# A nanobody against a Sphingomonas DUF6894 protein

The surface this nanobody covers is an acidic helix and the strands beside it, with an exposed phenylalanine on the loop just past the helix. It belongs to a DUF6894 family protein from Sphingomonas, and the sequence here may be a single domain. Every structure and binding outcome below is a prediction, with no measured affinity behind it.

Target: MERPPADVFFDAMPRFYIHLENGEGVLEDEVGRDCADEQAARKEAVCAGADIIADELKGGFSSVTVTLVIEDQDHVRLMQVPMTASIT

Starting nanobody: EVQLVESGGGLVQAGGSLRLSCAASGFTLDFYRMTWYRQAPGKEREWVAAISLTGITLYADSVKGRFTISRDNSKNTVYLQMNSLKPEDTAVYYCNVREYVGFGGYDEYWGQGTQVTVSS

Predicted complex (target, then binder):
């Protein structure tokens, strides 16, 4: 079966927006990504947050907190995923 | 065109002060870490001060108490206030910005540098 246009038959994967919050503001996800479900979207968010935290720790900071905010395609907030790491 | 522009360098007598600026041109600094480095002639580039994506500041021991990093997001600019300057602070000062762009990605920018010369 050839792949049909995404907007006609097989746009079966819902789109999610995964924003980053840092206490000063929000880095909004204007593009979004298609994930199988909310659990898959959460997994994507956790991976993104972990990468940012690792980079900040490598940059010499001993404490990092970011929050991932997941919205559906109607921009309804589904969940928050606060992520923190510290080196003591 | 996207670039960082350092300014505020110059010649100053020991004990004097300078304020360096690092301004983003062609983009808005939003979700970022910023680091000042310096490089003296014949030496390796060294880390001086940094401000984290959450606003936490860190300083190299050689500059603690004399230098202050700050930022003004309304002006898209980061500053380094340098007080009690010593001849050993003579170097080209560079700003480095690590801007986070979502999904664990980042863009990295370097300025072209501004010369600070502290006369003995």
């Amino acid at each position: 079966m050839e792949r049909p246009p995404a907007d006609v038959f097989f746009d079966a994967m819902p789109r999610f927006y995964i924003h980053l919050e840092n206490g000063e503001g929000v880095l909004e996800d204007e593009v979004g990504r298609d994930c199988a479900d909310e659990q898959a979207a959460r997994k994507e968010a956790v991976c993104a947050g972990a990468d940012i935290i690792a980079d900040e720790l490598k940059g010499g900071f001993s404490s990092v907190t970011v929050t991932l905010v997941i919205e559906d395609q109607d921009h309804v907030r589904l969940m928050q995923v606060p992520m923190t790491a510290s080196i003591t | 065109e996207v670039q960082l522009v350092e300014s505020g360098g110059g010649l100053v007598q020991a004990g004097g002060s300078l304020r360096l600026s690092c301004a983003a041109s062609g983009f808005t600094l939003d979700f970022y870490r910023m680091t000042w480095y310096r490089q003296a002639p014949g030496k390796e580039r060294e880390w001086v001060a940094a401000i984290s994506l959450t606003g936490i500041t860190l300083y190299a021991d050689s500059v603690k108490g004399r230098f202050t990093i700050s930022r003004d997001n309304s002006k898209n600019t980061v500053y380094l206030q340098m007080n009690s300057l010593k001849p050993e602070d003579t170097a080209v000062y560079y700003c480095n910005v690590r801007e986070y762009v979502g999904f664990g990605g980042y863009d990295e920018y370097w300025g072209q540098g501004t010369q600070v010369t502290v006369s003995s």

Numbering runs sequentially along each chain, without an antibody scheme. The target's helix presents D51, I52, D55 and E56, followed by G59, G60 and F61, while L20 through L27 form a strand and turn alongside. Each design modifies the best binder so far, called the parent. Swapped residues always belong to the binder, and the residues they touch belong to the target.

## The end of the helix and the F61 loop

We begin with R33→D, L58→S and Y106→H. The binder's R33 forms salt bridges with the target's D55 and E56, L58 rests against G60 and F61, and Y106 grazes D55. This variant's predicted binding falls far below the parent's, and no reliable pose emerges. An aspartate facing two acids is a likely culprit, though the swaps arrive together.

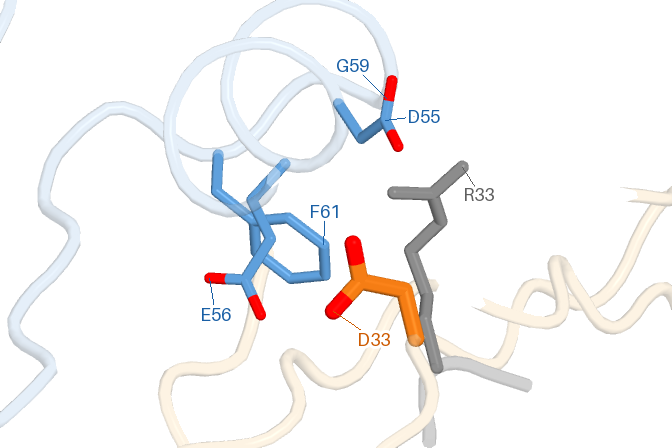
R33→D near the target's D55, E56, G59 and F61, with the old side chain gray, the new one orange and target residues blue. In every panel, a dashed line is a polar contact in that particular model; the text follows the consensus of the predictions, so the two can differ.

Next come I56→S, L58→N and E99→K. Both I56 and L58 lean on the target's F61, L58 also meets G60, and E99 has no steady partner. The binder bearing these swaps is predicted to stick better and becomes the parent. S56 and N58 still touch F61, and N58 adds a hydrogen bond to the backbone of G60. K99 finds no steady partner either, but may suit the acidic surface at a distance. None can be credited individually.

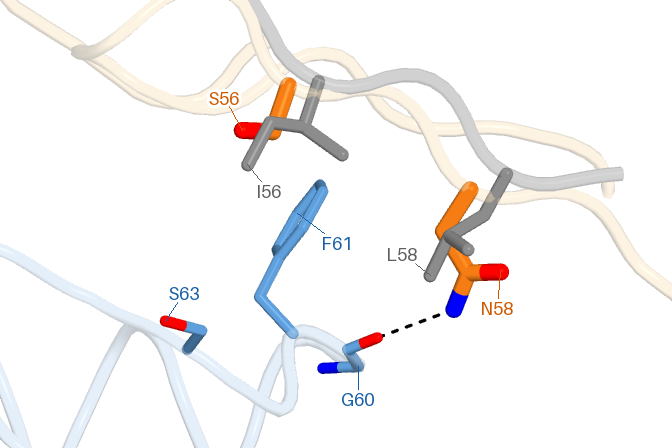
L58→N and I56→S beside the target's G60, F61 and S63.

## The strand and the helix face

The binder is now altered by F31→W, Y100→V and F103→Y. F31 lies across the target's N22, G25, V26 and L27. Y100 covers A48, D51 and I52 and hydrogen-bonds to D51, which F103 brushes. The modelled grip loosens sharply. W31 moves over to L20 and I52, while V100 and Y103 make no lasting contact. Valine is probably too short to replace tyrosine against the helix.

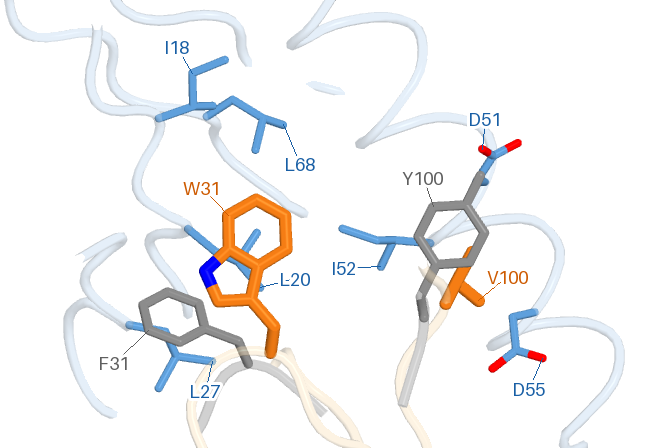
F31→W and Y100→V, with the old binder laid onto the new pose, near the target's L20, L27, D51 and I52.

Consider D30→I, Y32→W and A50→G. D30 bonds through its backbone to the target's N22 but sits near the like-charged E24. Y32 skims L27, and A50 packs against F61. The variant is predicted to underperform the parent badly. I30 loses the bond, W32 has no steady contact and G50 scarcely reaches F61. These losses may outweigh any relief from removing the charge.

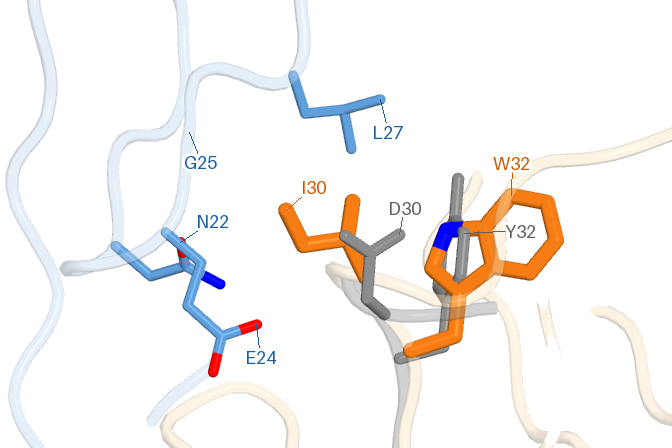
D30→I and Y32→W near the target's N22, E24, G25 and L27.

In CDR3, R98→K and F103→M replace a salt-bridge partner of the target's D55 and a ring that just reaches D51. This binder is expected to stick far worse than the parent, and the model cannot place it confidently. Lysine keeps the charge but lacks arginine's broad hydrogen-bonding head, which may matter, though methionine could also be responsible.

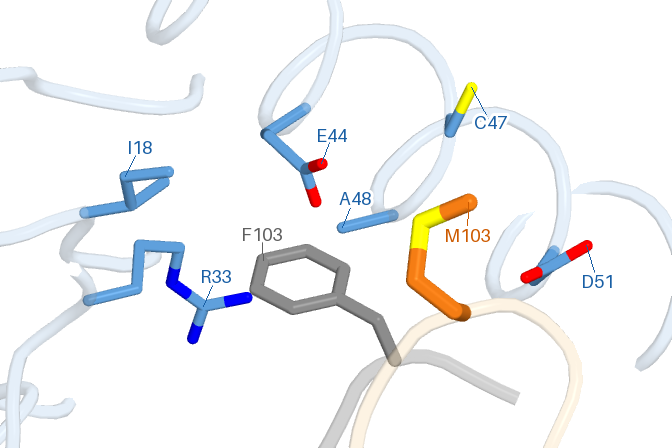
F103→M near the target's I18, R33, E44, C47, A48 and D51.

Y106→H now appears alone. The tyrosine packs on the target's D55 and hydrogen-bonds to the backbone of D51. The predicted grip loosens. Histidine touches and hydrogen-bonds to D55, but the D51 bond is gone, and the binder's R33 stops packing against D55 and G59. A smaller, more polar ring seems to fit this spot less well.

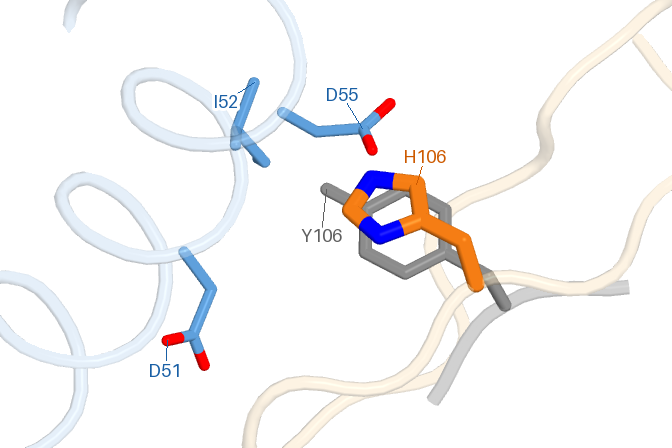
Y106→H beside the target's D51, I52 and D55.

## Both flanks of the helix

F31→P and S52→T change the binder's ring over the target's N22 and G25 to L27, and a small residue against F61. Computed binding trails the parent's by a wide margin, with no dependable pose. Proline removes the aromatic surface and constrains the backbone, while threonine's extra methyl might crowd F61.

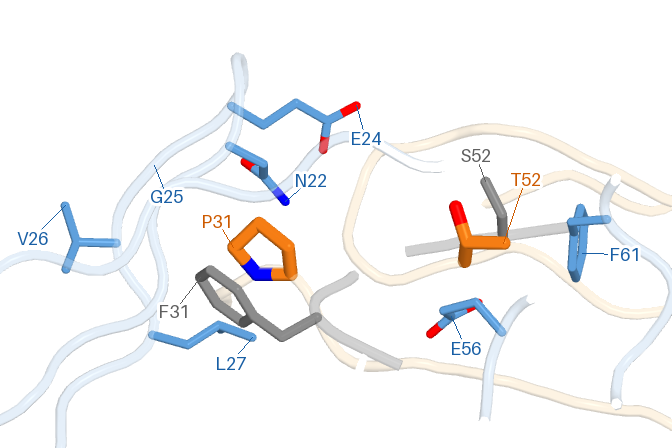
F31→P and S52→T with the target's N22, G25, V26, L27, E56 and F61.

Another pair is I51→V and Y106→D. The binder's I51 only grazes F61, while Y106 meets the target's D51 and D55. With these swaps, the binder is predicted to stick much worse, and its position is unresolved. Putting a carboxylate beside two aspartates looks costlier than trimming a methyl group, but that is an inference.

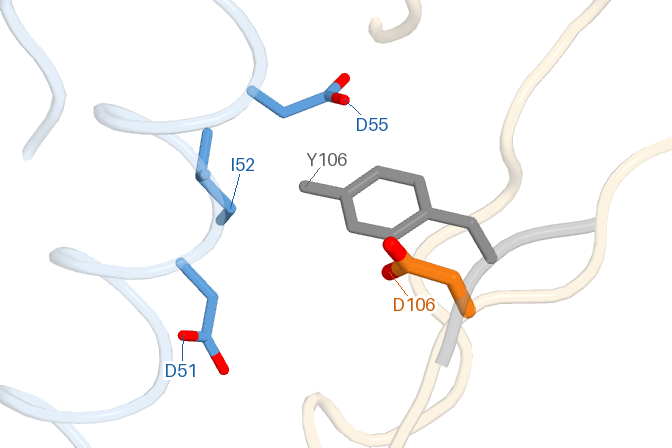
Y106→D near the target's D51, I52 and D55.

Then come L29→F, N58→A and Y106→F. L29 has no stable target contact, N58 bonds to G60 and touches F61, and Y106 bonds to D51 and touches D55. The predicted grip weakens greatly, leaving no trustworthy pose. Alanine cannot make N58's side-chain hydrogen bond, and a bulkier residue 29 might distort CDR1. This design cannot tell us what F106 does alone.

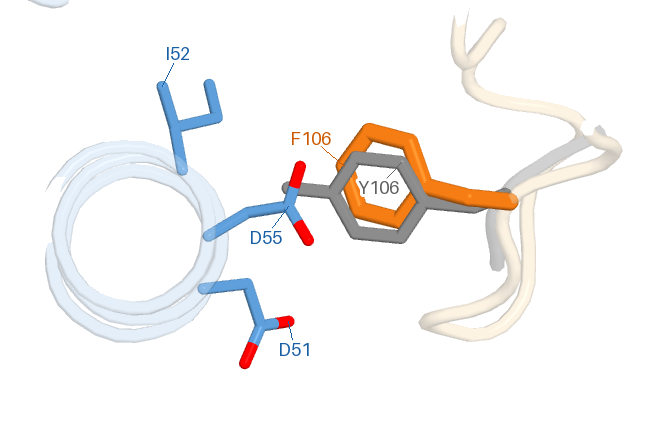
Y106→F, with the variant laid onto the earlier design's pose, beside the target's D51, I52 and D55.

## The rim of CDR2 and the CDR3 contacts

T57→L changes a residue that only brushes the target's F61. The variant's predicted binding outperforms the parent's, so it takes over that role. Leucine hardly touches F61 either, and its own contacts do not explain the gain. Elsewhere, the binder's W47 and L53 gain hydrogen bonds to the target's G59 and E56. Y100 trades A48 and D51 for L20, and D30 loses its bond to N22. The binder may simply settle differently.

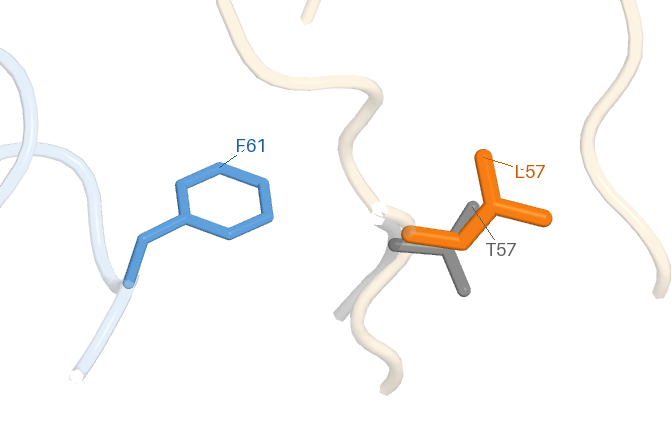
T57→L beside the target's F61.

Now take F31→P, Y100→R and F103→G. F31 covers its usual strand patch, Y100 touches L20, L27 and I52, and F103 lies on the target's D29 and R33. The binder carrying these is modelled to stick far worse. P31 keeps only L27, and G103 makes just glancing contacts. R100 retains L27 and I52 and gains a salt bridge to D55, which apparently cannot make up for so much lost aromatic packing.

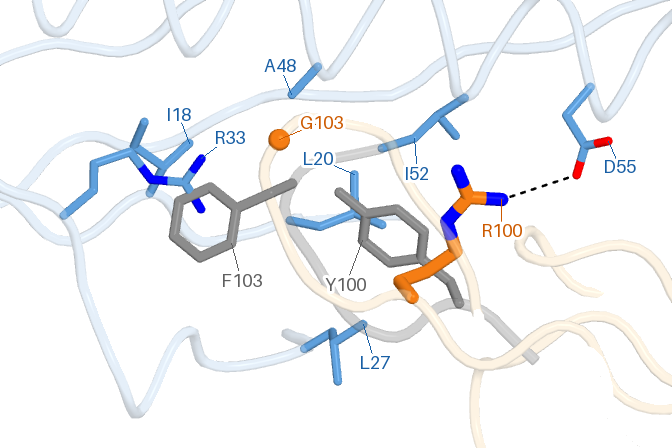
Y100→R and F103→G among the target's L20, L27, R33, A48, I52 and D55.

The binder is next altered by Y106→F alone. In this parent, the tyrosine rests on the target's D55 without a hydrogen bond. The predicted grip stays about as it was, and the parent is kept. Phenylalanine packs against I52 and D55, suggesting that the ring matters here and the hydroxyl is dispensable.

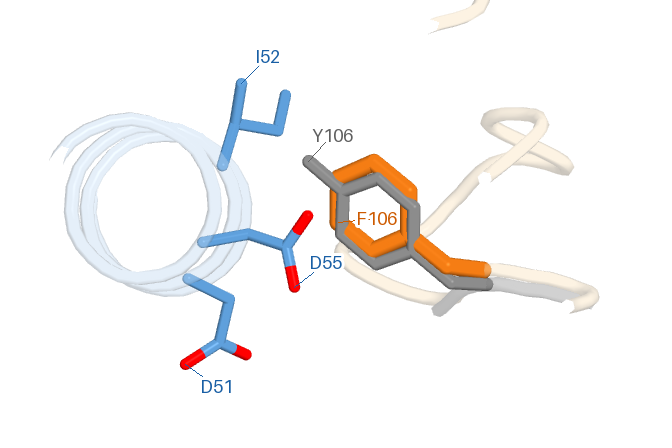
Y106→F beside the target's D51, I52 and D55.

## Around F61 and along the strands

T54→D, N58→M and G104→Y come together. T54 lightly touches the target's N22, E56, T65 and V66, N58 bonds to G60 beside F61, and G104 grazes A48 and D51. Predicted binding falls well short of the parent's. D54 gains contact with V64 and a bond to the T65 backbone, M58 packs on G60 and F61 without bonding, and Y104 finds no steady partner. The lost G60 bond and another acid on an acidic surface are both plausible costs.

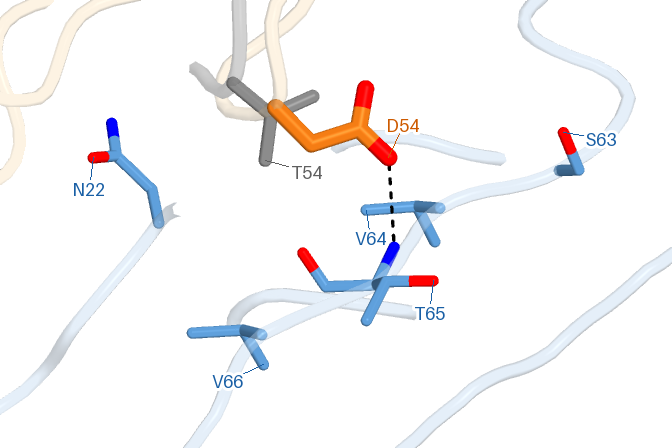
T54→D near the target's N22, S63, V64, T65 and V66.

F31→M, I51→T and S52→L alter the ring on the target's strand, a marginal F61 contact and a closer one. This binder is expected to stick much worse than the parent. Its pose shifts, with M31 barely reaching L27, T51 losing contact and L52 pressing on E56 and F61. The binder's R33 also loses its salt bridge to E56, perhaps because leucine crowds that corner.

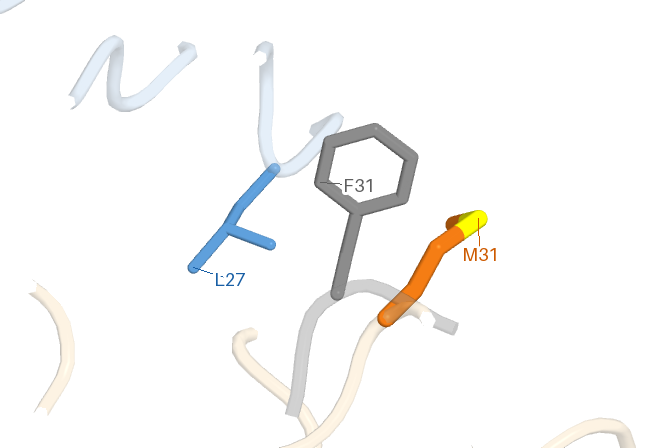
F31→M near the target's L27, with the old binder laid onto the new pose.

The next swaps are F31→I, S56→D and N58→H. F31 spans the target's N22 and G25 to L27, while S56 and N58 flank F61, with N58 bonded to G60. The computed grip loosens severely. I31 reaches L20, V26 and L27 but misses N22 and G25. D56 leaves F61, and H58 touches it without the G60 bond. Both flanks of the site suffer, so the cause may be shared.

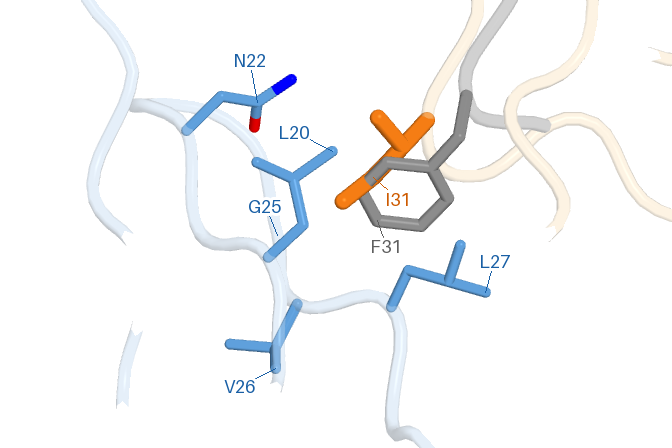
F31→I against the target's L20, N22, G25, V26 and L27.

## The E24 turn and the acidic helix

D30→S is paired with Y106→F. In this parent D30 has no steady target contact, and Y106 packs on D55. The variant is predicted to outperform the parent and replaces it. S30 restores the backbone bond to the target's N22, and F106 covers D51 and D55. The binder's N73 now bonds to E24, and Y100 regains A48 and its bond to D51. Since Y106→F alone changed little, serine probably drives the gain, alone or with F106. It may remove repulsion from E24 while staying small and polar, unlike the earlier isoleucine.

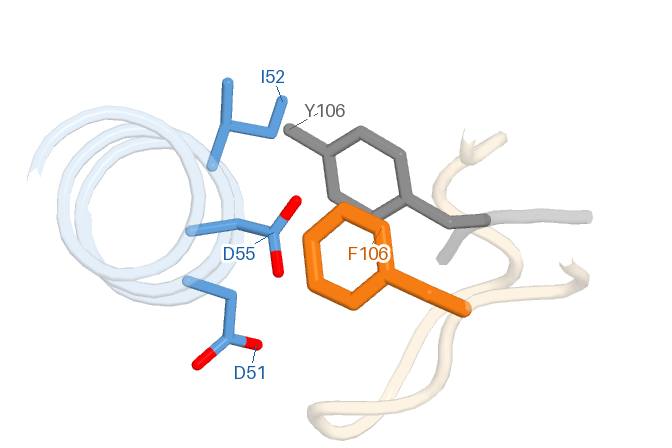
Y106→F near the target's D51, I52 and D55.

Y32→F, S56→I and L57→K change residues that rest on the target's L27, pack against F61 and skim F61, respectively. The binder bearing them is predicted to stick worse. All three replacements keep those contacts, though the binder's L53 loses its backbone bond to E56. The contacts offer little explanation beyond that.

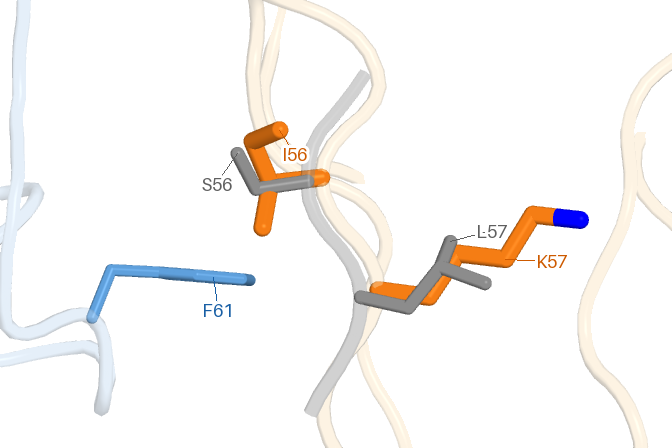
S56→I and L57→K beside the target's F61.

R33→S changes a binder residue that forms salt bridges with the target's D55 and E56, bonds to the D55 backbone and packs on E56, G59 and F61. The predicted grip loosens dramatically. Serine manages only a hydrogen bond to E56, and the binder's L53 and R71 lose their links to E56 and E24. This lone swap suggests that arginine's reach and charge anchor the wider interface.

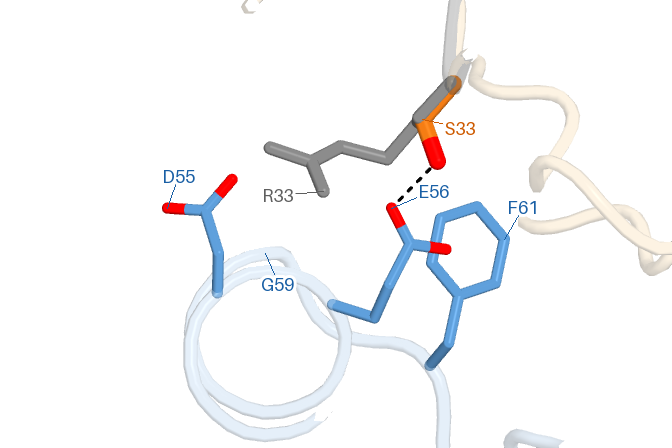
R33→S near the target's D55, E56, G59 and F61.

## What this target wants

The best design carries D30→S, I56→S, T57→L, L58→N, E99→K and Y106→F. It is predicted to bind far better than the starting nanobody, with a confidently modelled interface.

Final nanobody: EVQLVESGGGLVQAGGSLRLSCAASGFTLSFYRMTWYRQAPGKEREWVAAISLTGSLNYADSVKGRFTISRDNSKNTVYLQMNSLKPEDTAVYYCNVRKYVGFGGFDEYWGQGTQVTVSS

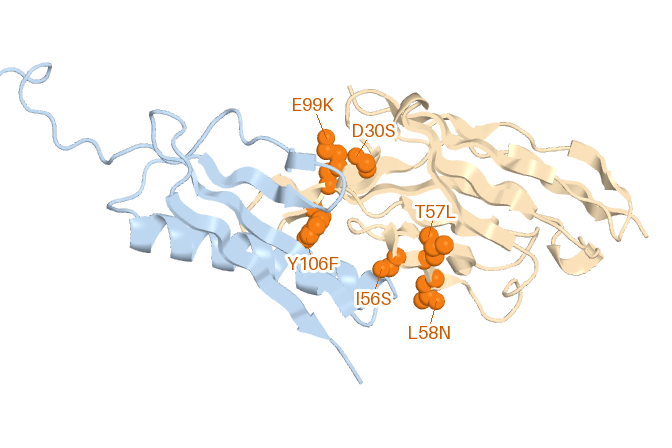
The final complex, with the target pale blue, the binder pale orange and side chains that differ from the start as orange spheres.

The predictions favor positive charge against the target's acids, above all the binder's R33 facing D55 and E56, supported by R98 at D55 and R71 at E24. They also favor aromatic rings on the binder: F31 across the strand, Y100 on the helix, and phenylalanine or tyrosine at 106. Only multiple swaps probe F31, R98 and Y100, so their individual importance is less certain.

Around the target's F61, the favored binder has small residues at 50, 52 and 56, leucine at 57, and an asparagine at 58 that bonds to the G60 backbone. Near the target's N22 and E24, a neutral serine suits binder position 30.

The predictions argue against adding acids to this binding face, shortening the binder's R33, putting histidine at 106, or giving up the rings at 31 and 100, even for a new salt bridge.